A minibinder against a KTSC domain

A phenylalanine stood out on one of the target's strands, offering an aromatic surface between a nearby tyrosine and a short loop. The target was a KTSC domain-containing protein from Pseudomonadota, and the starting design was a helical minibinder of 82 residues. All structures and binding outcomes described here were computed, not measured.

Target sequence: MQSVSSKAIDAIGYDPTTQRLRIIFRQGRTYDYCGVPAHIYEQFLRAASKGGFFNTHIDGRYQC

Starting binder: SRKRLEKIAKLMYKRMSLSDMARFLMTMNGIADGYDEAKLKKKAKRLIRKIAKKTGLKKEISSLSDDELSEFLMVLFEVMTQ

Predicted complex (target, then binder):
């Protein structure tokens, strides 16, 4: 689990064995993405904007 | 008014799916970071119109001017992050 400093996002978790990405929002709400390659997760963590990266590379691609 | 927008936002938040929550919050996060703000603001407005249809709030959202819809994005974001 990786902490993220943001109004909307508390943390981002990733399990390389299952390729499941979890975004943890404020108030304890979570949403999972499935089949996320490790290199996408690594790029997401390094992104200057998590929301920007999500909209370009994750949205619409990895729904469970 | 702001109170009207808050009422609509609370109803939408109560009714929206987790998928749409995630999508909206991540789009607003990108806007807050200054990432391609104009493009993401346009996407957020399109998303709100789609969510309005799904949540029975089409009439309420379609009645908003573009400026009011811009304000609504911020109001919904505040409701969801309180």
């Amino acid at each position: 689990m990786q902490s993220v400093s943001s109004k909307a996002i508390d943390a981002i978790g990733y399990d390389p064995t299952t390729q499941r990405l979890r975004i943890i929002f404020r108030q304890g709400r979570t949403y999972d993405y499935c089949g996320v390659p490790a290199h996408i997760y690594e790029q997401f963590l390094r992104a200057a904007s998590k929301g920007g990266f999500f909209n370009t590379h994750i949205d619409g691609r990895y729904q469970c | 008014s702001r109170k009207r927008l808050e009422k609509i936002a609370k109803l939408m938040y109560k009714r929206m799916s987790l998928s749409d929550m995630a999508r909206f919050l991540m789009t607003m996060n990108g806007i807050a970071d200054g990432y391609d703000e104009a493009k993401l603001k346009k996407k957020a407005k399109r998303l709100i119109r789609k969510i309005a249809k799904k949540t029975g709030l089409k009439k309420e959202i379609s009645s908003l001017s573009d400026d009011e819809l811009s304000e609504f994005l911020m109001v919904l974001f505040e409701v969801m992050t309180q």

The binder's second helix lay across that phenylalanine, target F25. Every substitution was made in the binder, and each variant was compared with the template, meaning the best design up to that point.

We begin with N29→D. In the second helix, N29 had hydrogen-bonded to target S6 and the backbone of target G51. Predicted binding was improved, and this variant became the template. The aspartate kept those bonds, added one to the backbone of target K7 and rested against target A8. A carboxylate probably suited the backbone NH groups of this loop better than an amide did.

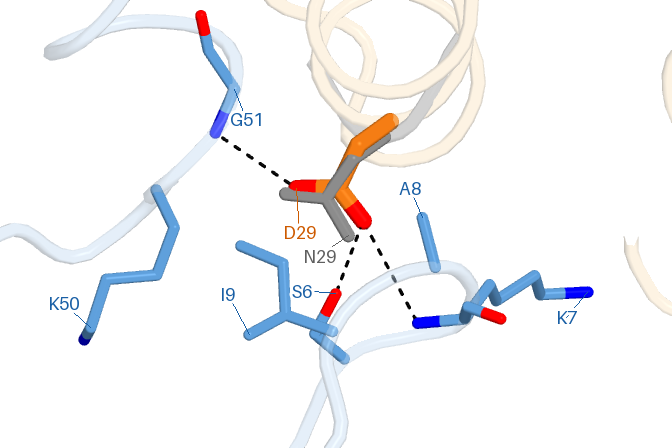
N29→D beside target S6, K7, A8 and G51, with the old side chain gray, the new one orange and target residues blue. In every panel, a dashed line is a polar contact in that particular model; the description keeps to bonds found in a majority of the models.

F72→Y + M74→N altered fifth-helix residues that had no lasting contact with the target. Predicted binding was essentially unchanged, and the template stayed. Neither replacement reached the target either.

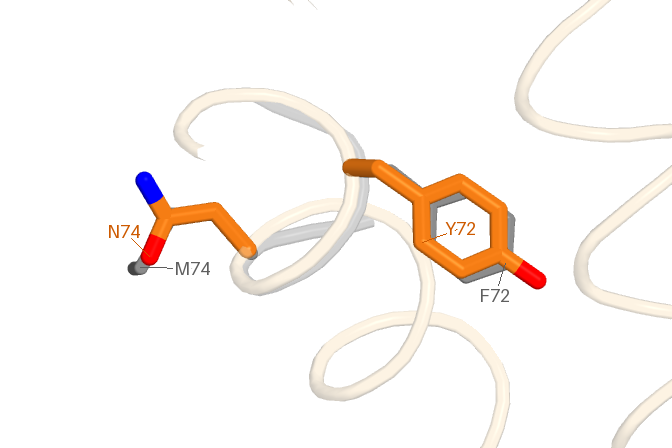
F72→Y + M74→N, with no target residue near enough to draw.

S17→A + L25→I paired a loop serine, clear of the interface, with a second-helix leucine lying on target F25. Predicted binding was stronger, so both were carried forward. I25 still met that ring and A17 touched no target residue. Farther away, the backbone of binder V79 and M80 gained hydrogen bonds to target Q27, but neither substitution could be credited alone.

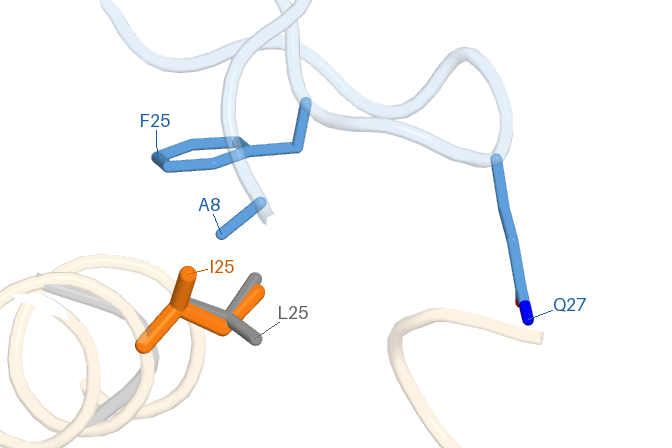
L25→I near target A8, F25 and Q27.

Next came L40→F + K43→L + T81→I. In the third helix, L40 had leaned on target N55, while K43 hydrogen-bonded to it and formed a salt bridge with target D59. T81 had touched target A8. Predicted binding was much weaker, and the variant was dropped. F40 reached target G52, but L43 and I81 only grazed the target, and binder M26 and T27 lost their bonds to target N55. Disruption of this polar cluster was a likely cause.

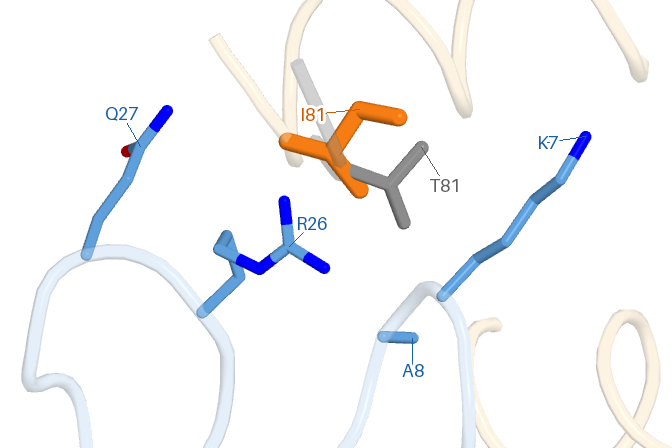
T81→I among target K7, A8, R26 and Q27.

M21→L + R23→L + D33→W all lay in the second helix. M21 had contacted target F25 and R29, R23 had paired with target D59, and D33 had hydrogen-bonded to target S49. Predicted binding fell sharply, leaving the template in place. The new residues stayed against much the same partners, but the salt bridge and hydrogen bond were gone, suggesting that nonpolar contact could not replace them.

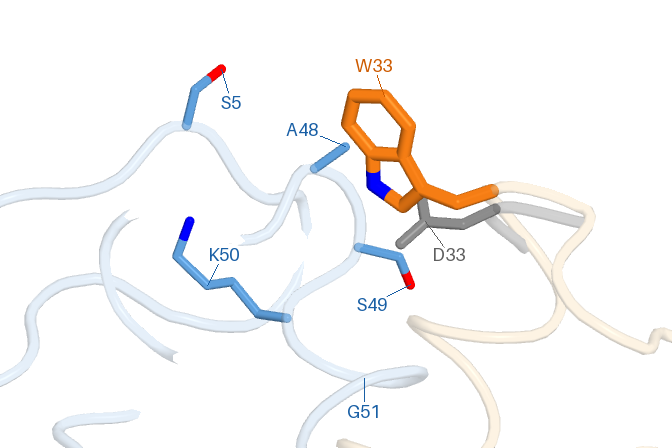
D33→W near target A48, S49 and K50.

A22→M + M26→Y addressed the middle of that helix. A22 had sat against target F25 and Y31, and M26 among target I9, F25, F44, K50 and F54. The pair was expected to reduce affinity greatly and was not kept. No reliable bound arrangement emerged, so crowding by the larger side chains was only a plausible guess.

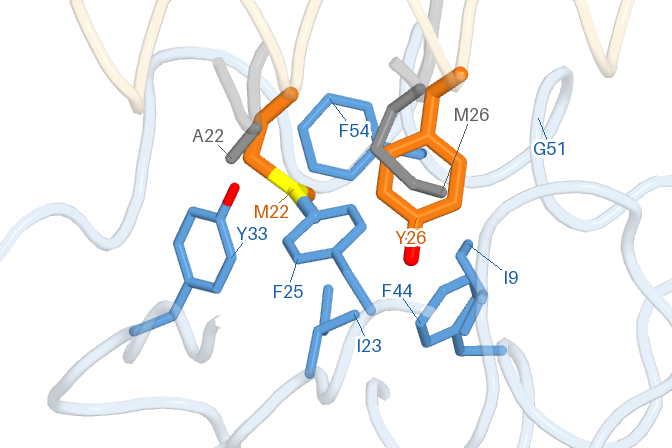
A22→M + M26→Y with target I9, F25, F44 and F54.

M80→L changed a fifth-helix residue that held target Q27 through its backbone. Predicted binding was reduced, and methionine was retained. The backbone bond survived, and although binder M21 slipped off target F25, the contacts gave no clear explanation.

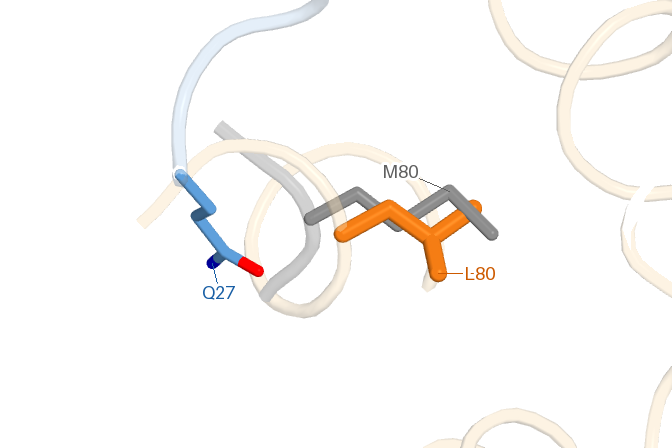
M80→L beside target Q27.

In A22→P + D29→E + G30→A, the alanine had faced target F25 and Y31, the aspartate had bonded to target S6 and G51, and the glycine had brushed target S49, G51 and G52. Much weaker predicted binding ruled this variant out. P22 kept its neighbors and A30 pressed on target G51, but E29 lacked the bond to that glycine's backbone. Proline may also have strained the helix.

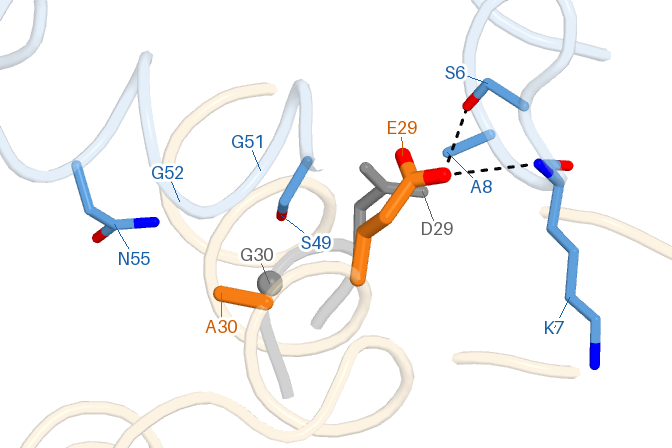
D29→E + G30→A near target S6, K7, G51 and G52.

F72→Y was then tried alone, at a position away from the target. Predicted binding was about the same, so the template stood. The tyrosine found no target partner for its hydroxyl.

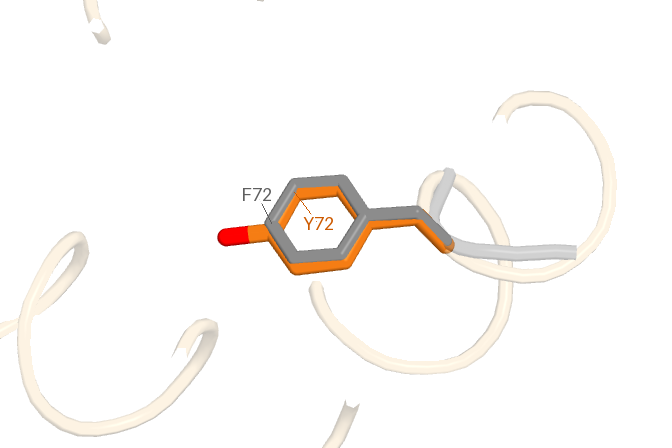
F72→Y, with no target residue within drawing distance.

R23→I + D33→E + Q82→D replaced the partners of target D59 and S49, along with the terminal residue, whose backbone bonded to target Q27. Predicted binding was far weaker, and the set was discarded. E33 and D82 preserved their bonds, and E33 added one to the backbone of target K50. I23 touched target F54 and D59 but could not form a salt bridge, which made the missing arginine the leading suspect.

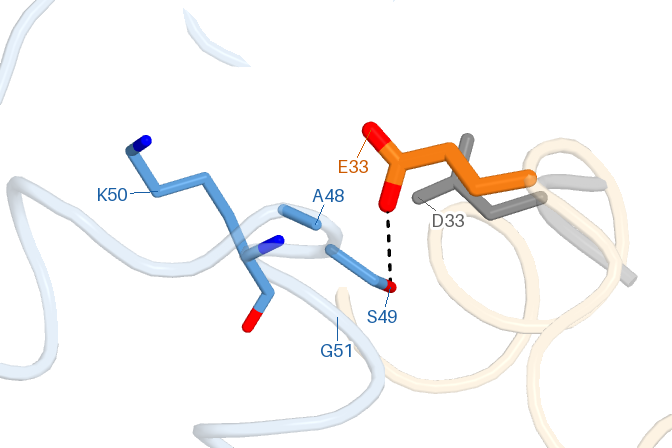
D33→E beside target S49 and K50.

I25→L + F72→Y + M74→N restored leucine at the position facing target F25 and revisited the fifth-helix pair that lay off the interface. The combination was expected to enhance affinity and became the template. L25 met the same ring, Y72 and N74 remained out of contact, and binder D29 gained bonds to the backbone of target K7 and A8. The helix may have settled better against that loop. Only A17 distinguished this sequence from the earlier F72→Y + M74→N variant, hinting at an indirect contribution from that alanine.

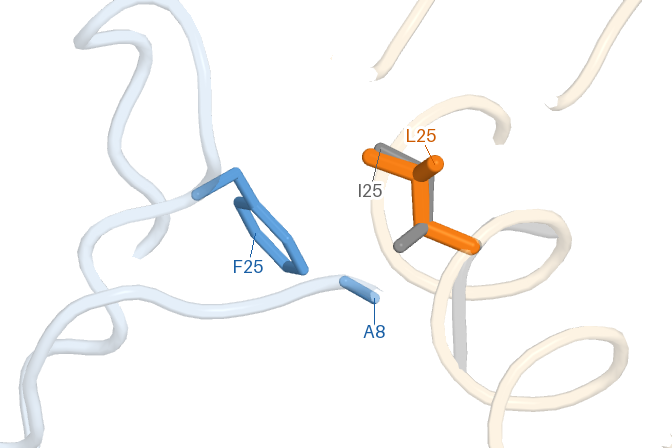
I25→L next to target A8 and F25.

D29→E + Y35→V + T81→F followed. D29 had bonded to target S6, K7, A8 and G51, the loop residue Y35 to target T56, and T81 had rested on target R26. Predicted binding was weaker, and nothing was carried forward. F81 spread onto target A8 and Q27, but V35 could not bond to target T56, and E29 missed the backbone of target K7 and G51. Glutamate again seemed too long for the site.

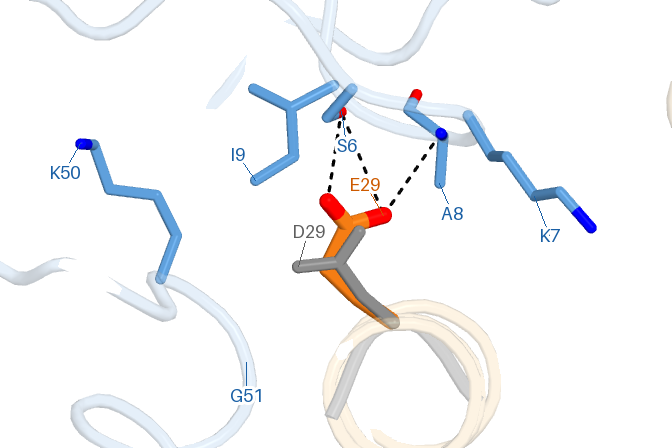
D29→E near target S6, K7, A8 and G51.

M26→F + D29→Q + D33→N replaced the methionine nestled by target I9, F44 and F54, and the aspartates bonded to target S6 and S49. Predicted binding was greatly reduced, so the template remained. F26 still occupied the hydrophobic pocket, but Q29 and N33 made only glancing contact. The loss of their hydrogen bonds probably mattered, though the rigid ring could have contributed.

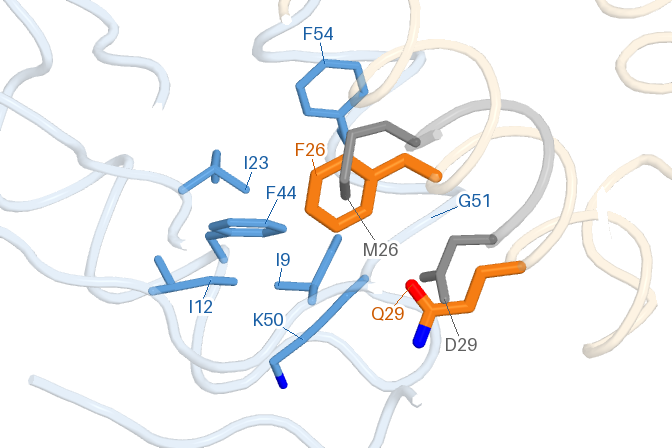
M26→F + D29→Q among target I9, F44, G51 and F54.

With A32→S + Y35→F + D36→M, the old alanine had touched target K7, the tyrosine had lain on target G52 and bonded to target T56, and the aspartate had no steady partner. A large drop in predicted binding excluded this variant. S32 left the target, M36 scarcely reached it, and F35 lacked the hydroxyl needed for target T56. Binder D29 also lost its bonds to target K7 and A8, so the damage may have been shared.

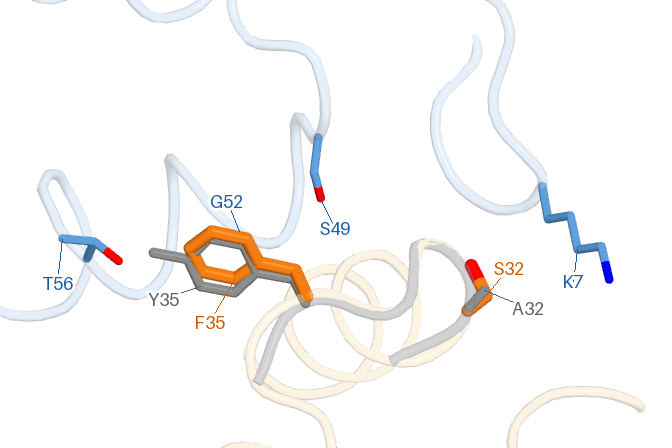
A32→S + Y35→F near target K7, G52 and T56.

D29→F, on its own, removed the carboxylate held between the target's S6 loop and G51. Predicted binding was much weaker, and aspartate stayed. The ring touched target I9 but made none of the former hydrogen bonds. This suggested that the site needed a compact acceptor more than hydrophobic bulk.

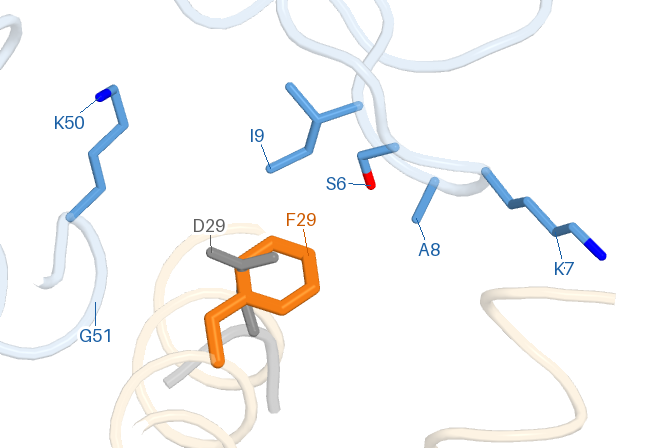
D29→F among target S6, K7, I9 and G51.

L18→V + F77→Y changed a second-helix leucine on target Y31 and a fifth-helix ring on target K7 and A8. The pair was expected to reduce affinity and was set aside. Both replacements kept those neighbors, yet binder D29 lost its bonds to the backbone of target K7 and A8, perhaps through a small shift in docking.

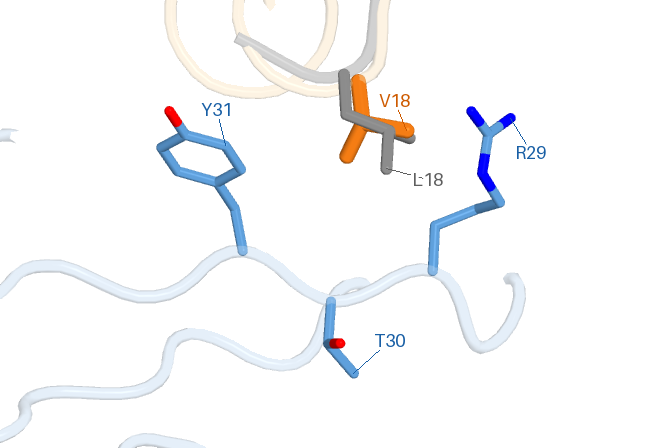
L18→V beside target R29, T30 and Y31.

The best design overall was therefore the template produced by I25→L + F72→Y + M74→N. It differed from the start by S17→A + N29→D + F72→Y + M74→N, and its predicted binding was far stronger, with a confidently modelled interface.

Final binder: SRKRLEKIAKLMYKRMALSDMARFLMTMDGIADGYDEAKLKKKAKRLIRKIAKKTGLKKEISSLSDDELSEYLNVLFEVMTQ

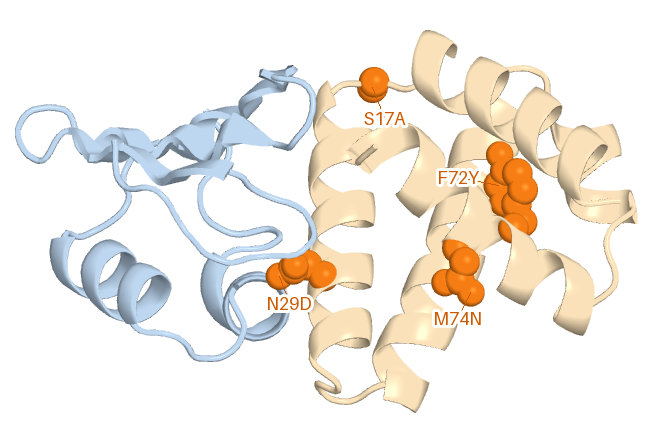
The final complex, with the target pale blue, the binder pale orange and side chains that differ from the start as orange spheres.

What did this target want from a binder? Most clearly, the predictions favored aspartate at binder position 29, accepting hydrogen bonds from target S6 and the nearby backbone. They favored a nonpolar helix face, with a small A22 and aliphatic L18, M21 and L25 over target F25 and Y31, and a flexible M26 in the pocket by target I9, F44 and F54. Around that core, they favored binder R23 and K43 opposite target D59, T27 at target N55, D33 at target S49 and Y35 at target T56, although these assignments rested on contacts and combined substitutions. Methionine was also preferred to leucine at binder position 80. The predictions argued against longer or aromatic side chains at 29, bulk at 22 and 26 together, and trading the polar rim for hydrophobic contact.